# Side-chain changes in a minibinder against an ACT domain-containing protein

The starting design was a 90-residue minibinder modelled against an ACT domain-containing protein from Adhaeribacter.

Target sequence: MSTKSQNNDLLKTPDETNQYIFVVESEDSLHISIRLYNIFSRRRIPVLDFQTSRLNGGERQRMLIIIEETKENVLKLQSQLLRQVEVITVNLFEPVSEKTGF

Starting design: SLFFDLADAYDRLQELRRRRRRGELEEEDFLSDEELDALITTVARAALRLKVARRRGEAPSARDQRQARILYRLARAAAERMERRARRRQ

The two are predicted to dock like this:
């Protein structure tokens, strides 16, 4: 294609998508769950799983969210999720062979 | 059925949006207009995917069904919360 993009294109396969897992701890509120879902849906990012569980102690929840995206975009999304005031942590897990087979 | 569940949620959210636009609901502290619009659009797309599979005589994929179930749970909860709030102001 063009030489202008060589630094980005040559280092990565930017079109490759994988299943990435976010484990998000936040306030236990329906509003934050819908807001996070909307972040993905507005970008047309497939949400393959979205489960919530209430954590002991009452006011917190954990969301397990599985999406299909490129690694570059997933890292940007991680930062965006962390910027939500109600979000406490965002742990990102890569595809199984990279994560568990190490 | 999951398609009819999504259609019901869509209709409820659409009615709530119409009432808000008419000033019959307070512009309030739950979903902004942008967030509500996004949710309604997302529900419509999910329902369409299920309808397309049905018109082809096929079962929807497990992925599409899972996405639709997730979405229905969230959309129904949002509609119920907004409907409860609307009743309190009567």
């Amino acid at each position: 294609m063009s030489t202008k993009s060589q630094n980005n294109d040559l280092l990565k396969t930017p079109d490759e998508t994988n299943q990435y897992i976010f484990v998000v701890e936040s306030e236990d509120s329906l509003h934050i769950s819908i807001r996070l879902y909307n972040i993905f849906s507005r970008r047309r990012i497939p949400v393959l799983d979205f489960q919530t569980s209430r954590l002991n102690g009452g006011e917190r929840q954990r969301m397990l969210i599985i999406i299909e995206e490129t690694k570059e975009n997933v890292l940007k999304l991680q930062s965006q999720l962390l910027r939500q005031v109600e979000v406490i942590t965002v742990n990102l897990f890569e595809p199984v062979s990279e994560k568990t087979g190490f | 059925s999951l398609f009819f569940d999504l259609a019901d949620a869509y209709d409820r959210l659409q009615e709530l949006r119409r009432r808000r636009r008419r000033g019959e609901l307070e512009e309030e502290d739950f979903l902004s207009d942008e967030e509500l619009d996004a949710l309604i659009t997302t529900v419509a797309r999910a329902a369409l995917r299920l309808k397309v599979a049905r018109r082809r005589g096929e079962a929807p994929s497990a992925r599409d069904q899972r996405q639709a179930r997730i979405l229905y749970r969230l959309a129904r909860a949002a509609a119920e919360r907004m409907e409860r709030r609307a009743r309190r102001r009567q």

The binder's second helix and the preceding loop lay along the target helix spanning Leu30 to Ser41. Its third helix crossed target Tyr37 and reached the loop and strand from Pro46 to Phe50. All structures and binding effects described here were computed, not measured.

## Thr42Met, Arg66Ala and Ala78Gly

Predicted binding rose with Thr42Met, Arg66Ala and Ala78Gly, and all were kept. Binder Thr42 had hydrogen-bonded to target Ser41, whereas the longer methionine packed against target Tyr37, Asn38 and Ser41. This broader coverage may have helped, although it was not tested alone. Binder positions 66 and 78 only grazed the target, before and after.

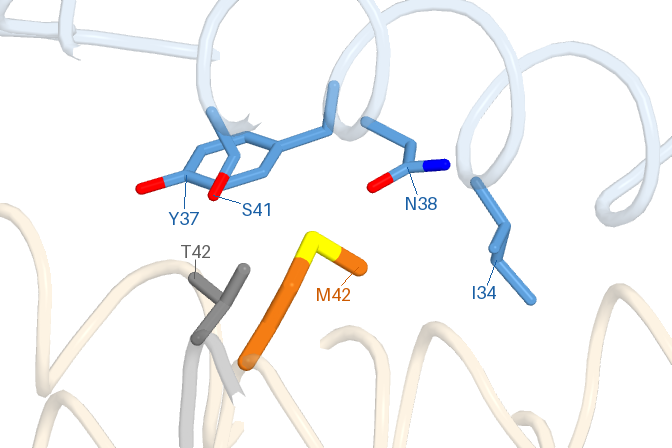
Thr42Met beside target Ile34, Tyr37, Asn38 and Ser41, with the old side chain gray, the new one orange and target residues blue. The close-ups each come from a single predicted structure, whose polar contacts are dashed; the discussion ignores those that don't recur across predictions.

## Arg63Met, Gln67Val and Gly78Ile

The model suggested that Arg63Met, Gln67Val and Gly78Ile greatly loosened binding relative to the best design so far. No reliable pose emerged. Binder Arg63 had touched target Pro46 and paired with target Glu68, while the other two residues made only marginal contact. The responsible change could not be identified.

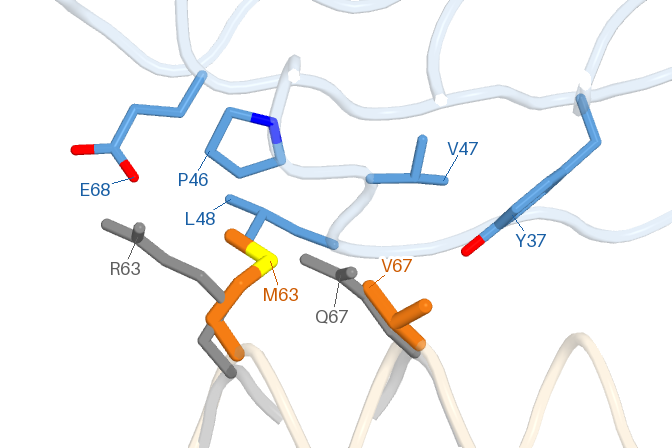
Arg63Met and Gln67Val laid onto the earlier pose, near target Tyr37, Pro46, Val47, Leu48 and Glu68.

## Glu35Lys, Leu71Phe and Arg81Asp

In the model, Glu35Lys, Leu71Phe and Arg81Asp left the binder far worse at binding, with no dependable placement. Binder Glu35 had hydrogen-bonded to target His31 and formed a salt bridge with target Arg35, which lysine would probably repel. Binder Leu71 and Arg81 had rested on target Tyr37 and Leu30, respectively.

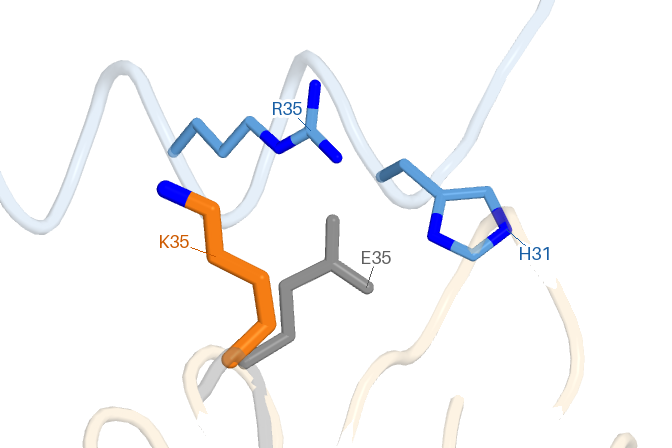
Glu35Lys laid onto the earlier pose, near target His31 and Arg35.

## Phe30Leu

Computed binding moved upward with Phe30Leu, which was carried forward. The binder's phenylalanine had packed against target Leu30 and His31, whereas leucine merely brushed His31. The ring was evidently dispensable, but the contacts did not explain the gain.

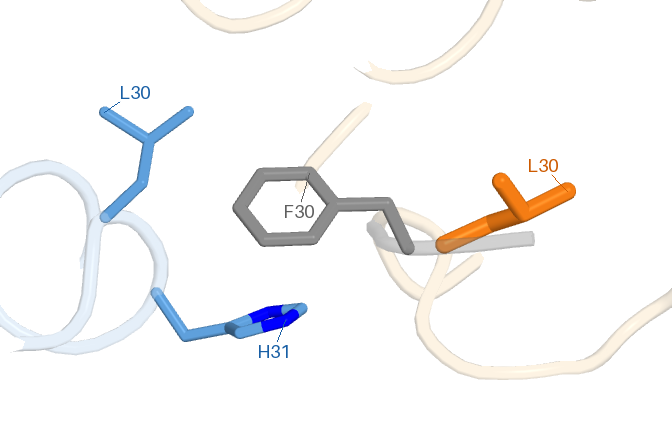
Phe30Leu beside target Leu30 and His31.

## Leu31Tyr, Ala38Gln and Ala77Gln

The prediction for Leu31Tyr, Ala38Gln and Ala77Gln was much looser binding, without a credible pose. Binder Leu31 had packed on target Ile34 and binder Ala77 on target Leu30, while binder Ala38 had skimmed target Asn38. Larger, more polar replacements may have fitted these sites poorly.

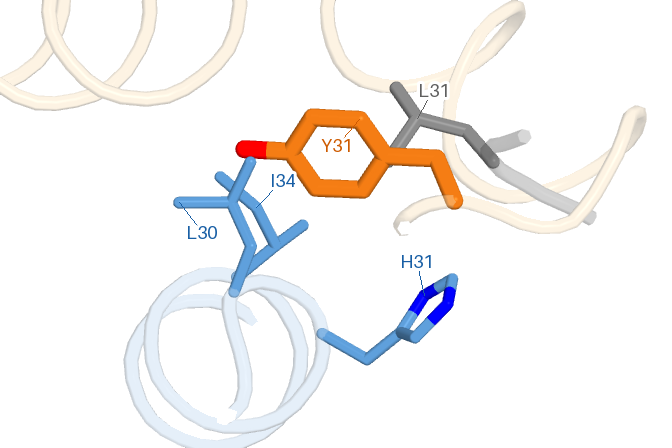
Leu31Tyr near target Leu30, His31 and Ile34.

## Leu39Tyr, Gln67Tyr and Arg73Ser

With Leu39Tyr, Gln67Tyr and Arg73Ser, the modelled binder appeared far weaker and could not be placed reliably. Binder Gln67 and Arg73 had hydrogen-bonded to the backbone of target Val47 and Phe50, bonds that tyrosine and the short serine were unlikely to reproduce. Tyrosine might also have crowded target Ile34, where binder Leu39 had packed.

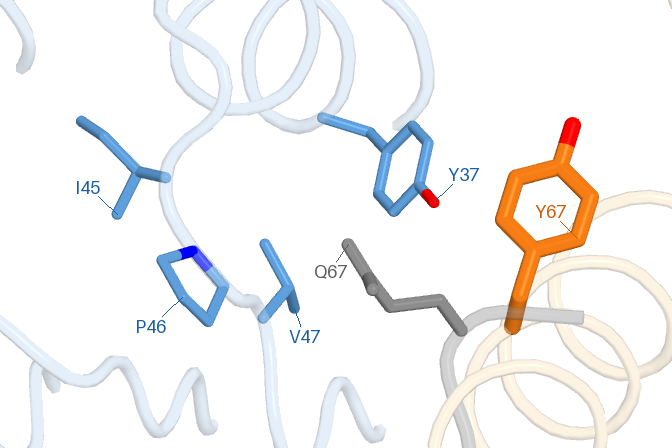
Gln67Tyr near target Tyr37, Ile45, Pro46 and Val47.

## Arg45Glu, Leu48Glu and Arg81Leu

Per the model, binding improved after Arg45Glu, Leu48Glu and Arg81Leu, giving a new best design so far. Binder position 45 lost its hydrogen bond to target Ser41, but now carried a negative charge near target Arg44, plausibly relieving repulsion. Binder position 48 made no lasting contact in either form, and position 81 still only grazed target Leu30.

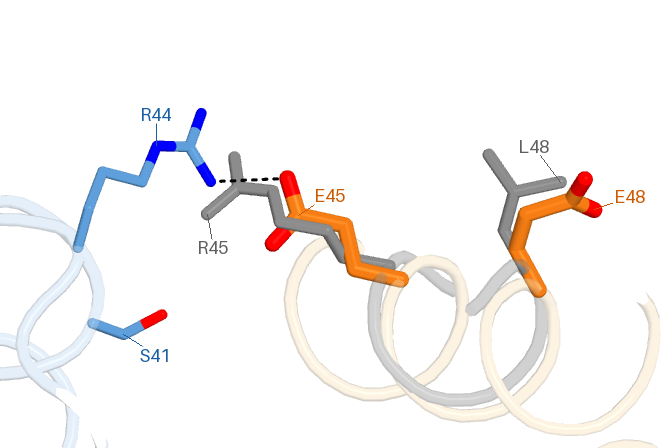
Arg45Glu and Leu48Glu, shown with target Ser41 and Arg44.

## Ile70Met, Ala77Ser and Gly78Val

Modelling indicated that Ile70Met, Ala77Ser and Gly78Val sharply weakened binding and left the pose uncertain. Binder Ile70 had nestled among target Tyr37, Asp49 and Phe50, a fit that flexible methionine may not have matched. The other changes added polarity and bulk at positions facing target Leu30.

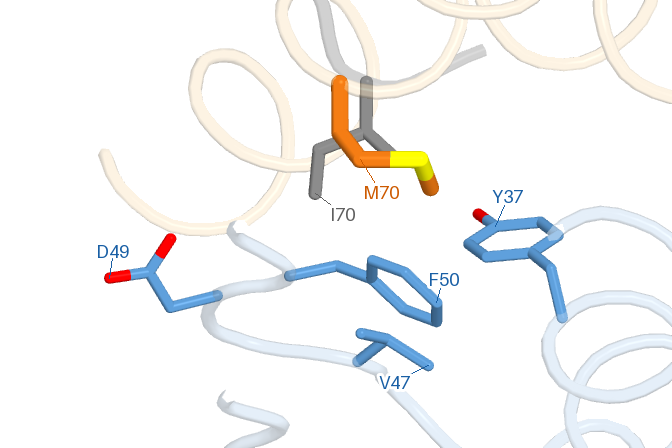
Ile70Met near target Tyr37, Val47, Asp49 and Phe50.

## Glu35Ser and Ala38Gln

Glu35Ser and Ala38Gln left a candidate predicted to bind far less well. Binder Ser35 kept the hydrogen bond to target His31 but lost the salt bridge to target Arg35. Binder Gln38 packed on target Asn38, as alanine had. Farther away, binder Gln67 lost its bond to the target backbone.

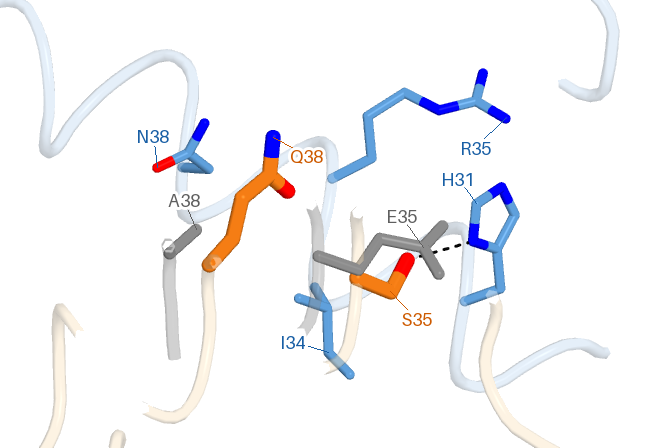
Glu35Ser and Ala38Gln beside target His31, Ile34, Arg35 and Asn38.

## Leu30Lys, Glu35Arg and Ala38Ser

Predicted binding fell steeply after Leu30Lys, Glu35Arg and Ala38Ser. The binder's new arginine sat close to target Arg35, replacing attraction with likely repulsion, and binder Ser38 scarcely reached target Asn38. Binder Lys30 gained a backbone hydrogen bond with target His31, but binder Gln67 again lost its bond.

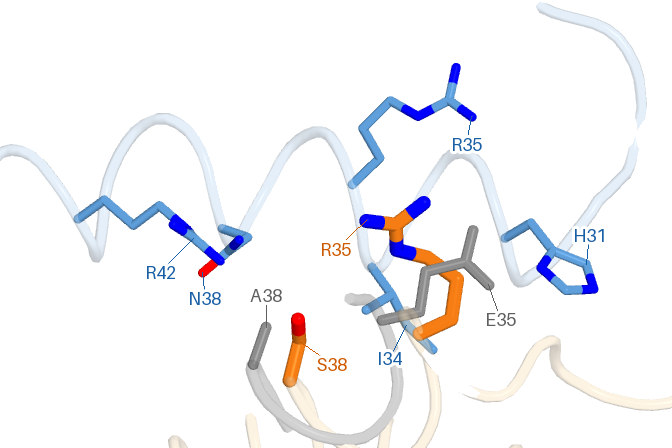
Glu35Arg and Ala38Ser near target His31, Ile34, Arg35, Asn38 and Arg42.

## Asp29Glu, Met42Phe and Leu71Phe

The model suggested that Asp29Glu, Met42Phe and Leu71Phe loosened binding greatly, and it found no convincing pose. Binder Met42 and Leu71 had both packed on target Tyr37, where rigid rings may have lacked room. Binder Asp29 had only brushed target His31.

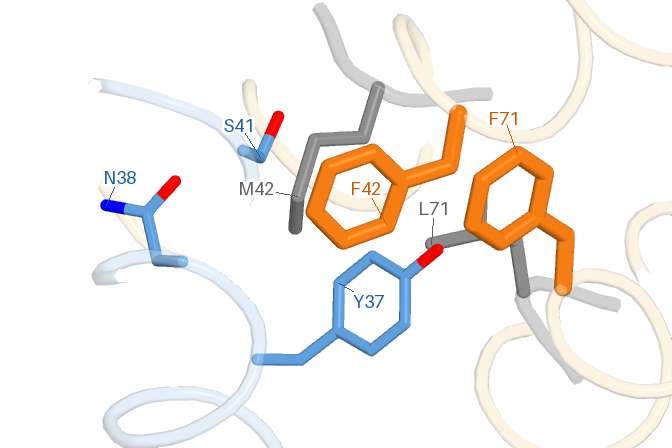
Met42Phe and Leu71Phe near target Tyr37, Asn38 and Ser41.

## Glu35Asp

In this model, Glu35Asp alone made the binder far worse at binding. Aspartate preserved the salt bridge with target Arg35 but lost the hydrogen bond to His31 and the packing on His31, Ile34 and Arg35. Charge therefore seemed insufficient without glutamate's additional methylene group.

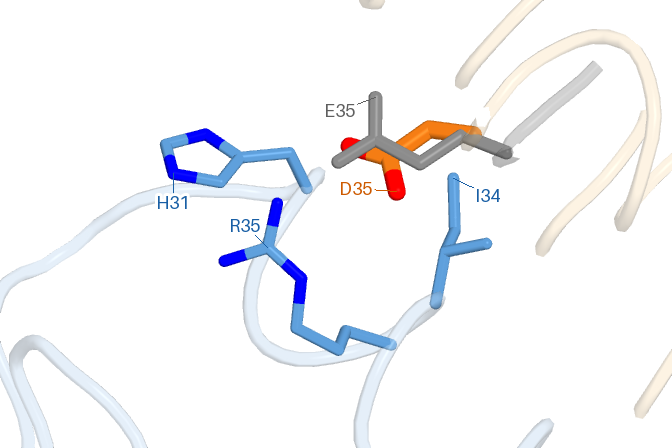
Glu35Asp beside target His31, Ile34 and Arg35.

## Glu45Gln, Arg63Tyr and Ile70Val

Computed binding dropped sharply with Glu45Gln, Arg63Tyr and Ile70Val. The shorter binder Val70 kept target Tyr37 and Phe50 but no longer packed on Asp49. Binder Tyr63 covered target Pro46 and Leu48 without arginine's salt bridge, and binder Gln45 made no steady contact. Binder Gln67 also lost its hydrogen bond, so several losses could have contributed.

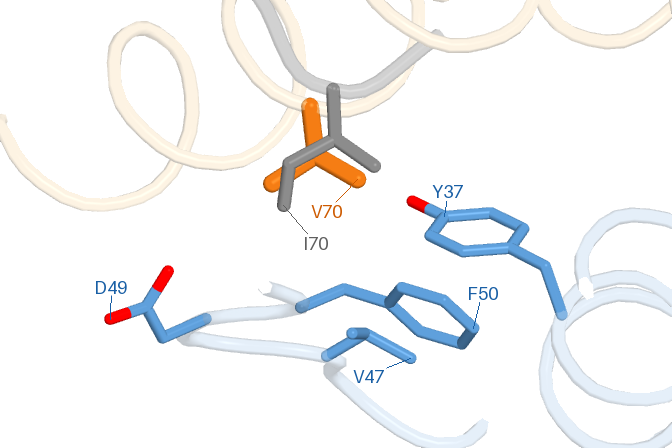
Ile70Val beside target Tyr37, Val47, Asp49 and Phe50.

## Arg63Ala, Gln67Leu and Ile70Phe

The modelled complex implied much looser binding with Arg63Ala, Gln67Leu and Ile70Phe. The pose shifted, and binder Phe70 left target Tyr37 and Asp49 to lie against Phe50 and Thr52. Binder Leu67 packed on target Phe50 instead of bonding to the Val47 backbone, and binder Ala63 lost steady contact. Even the distant salt bridge from binder Glu35 disappeared.

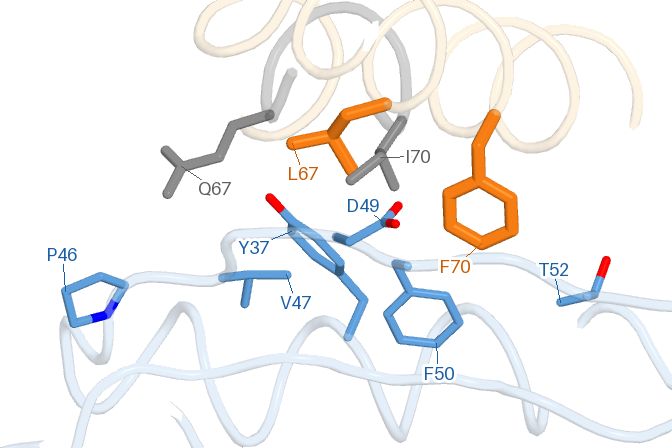
Ile70Phe and Gln67Leu near target Tyr37, Pro46, Val47, Asp49, Phe50 and Thr52.

## Arg63Val and Leu71Val

Arg63Val and Leu71Val appeared to leave the modelled binder better at binding, and both were retained. Binder Val63 still packed on target Pro46 and Leu48, and binder Val71 on target Tyr37. Arginine's salt bridge to target Glu68 was thus dispensable here. Compact side chains apparently sufficed, although no new contact accounted for the gain.

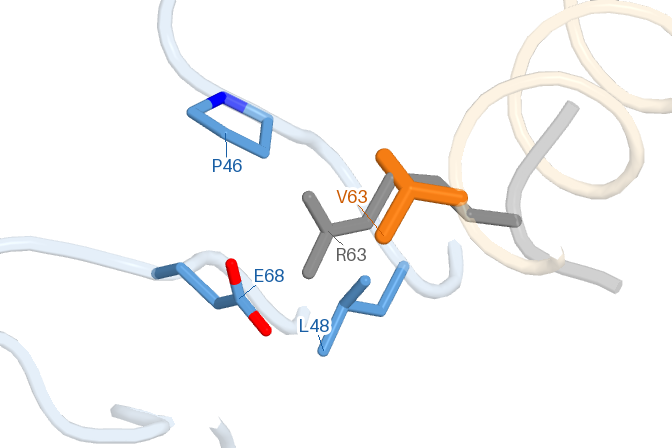
Arg63Val near target Pro46, Leu48 and Glu68.

## Asp29Ile and Gly78Ala

Per the model, binding moved downward after Asp29Ile and Gly78Ala. Binder Ile29 lost aspartate's light contact with target His31, while binder Ala78 grazed target Leu30 and Ile34. Some packing was gained elsewhere, but binder Glu35 lost its hydrogen bond to target His31 and its contact with Ile34, which may have mattered more.

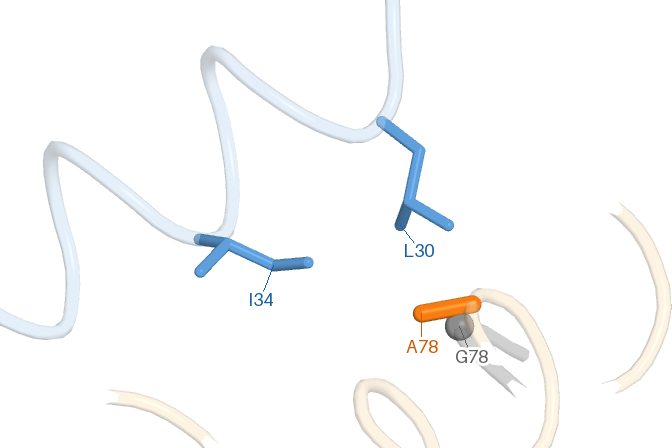
Gly78Ala beside target Leu30 and Ile34.

## Glu35Asp, Ile70Ala and Arg73Lys

The model suggested that Glu35Asp, Ile70Ala and Arg73Lys greatly loosened binding. This time binder Asp35 held target His31 but lost Arg35, again achieving only part of glutamate's role. Binder Ala70 scarcely reached the target strand, and binder Lys73 traded the bond to the target Phe50 backbone for a salt bridge with Asp49.

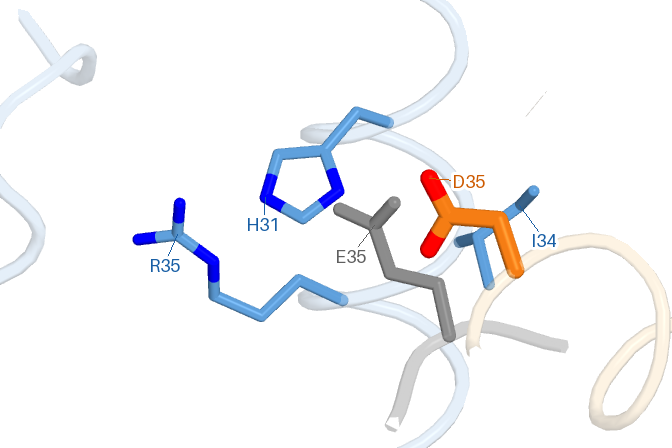
Glu35Asp near target His31, Ile34 and Arg35.

## The final design and what the predictions favor

The best design overall was the candidate that introduced Arg63Val and Leu71Val. It had a confidently modelled interface and was predicted to bind far better than the start.

Final design: SLFFDLADAYDRLQELRRRRRRGELEEEDLLSDEELDALITMVAEAAERLKVARRRGEAPSAVDQAQARIVYRLARAGAELMERRARRRQ

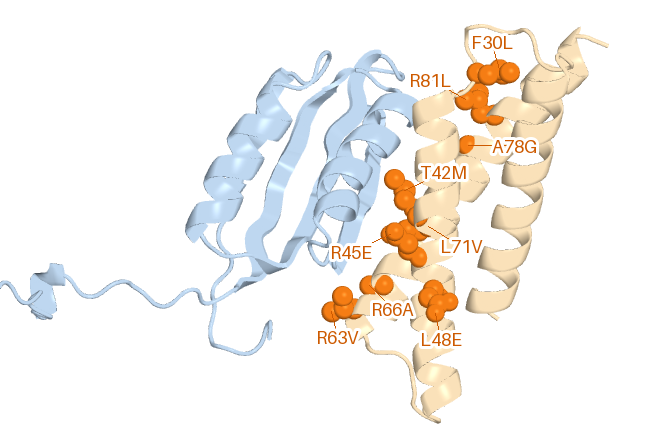
The final complex, with the target pale blue, the binder pale orange and side chains differing from the start as orange spheres.

The predictions most clearly favored glutamate at binder position 35, acidic and long enough to engage target His31 and Arg35 together. They also favored aliphatic packing around target Tyr37, from binder Met42, Ile70, Val71 and Leu74. Binder Leu31 and Leu39 covered target Ile34, and binder Val63 covered target Pro46 and Leu48. Polar anchors came from binder Gln67 and Arg73, bonded to the target backbone, and from binder Glu45, which ultimately formed a salt bridge with target Arg44. Near target Leu30, the small binder residues Ala77 and Gly78 were preferred.

The predictions disfavored shorter or positively charged residues at binder position 35, every replacement tried for Ile70 or Gln67, and new aromatic rings at the interface. Apart from Glu35Asp and Phe30Leu, changes were tested only in groups, so most of these preferences remained inferences.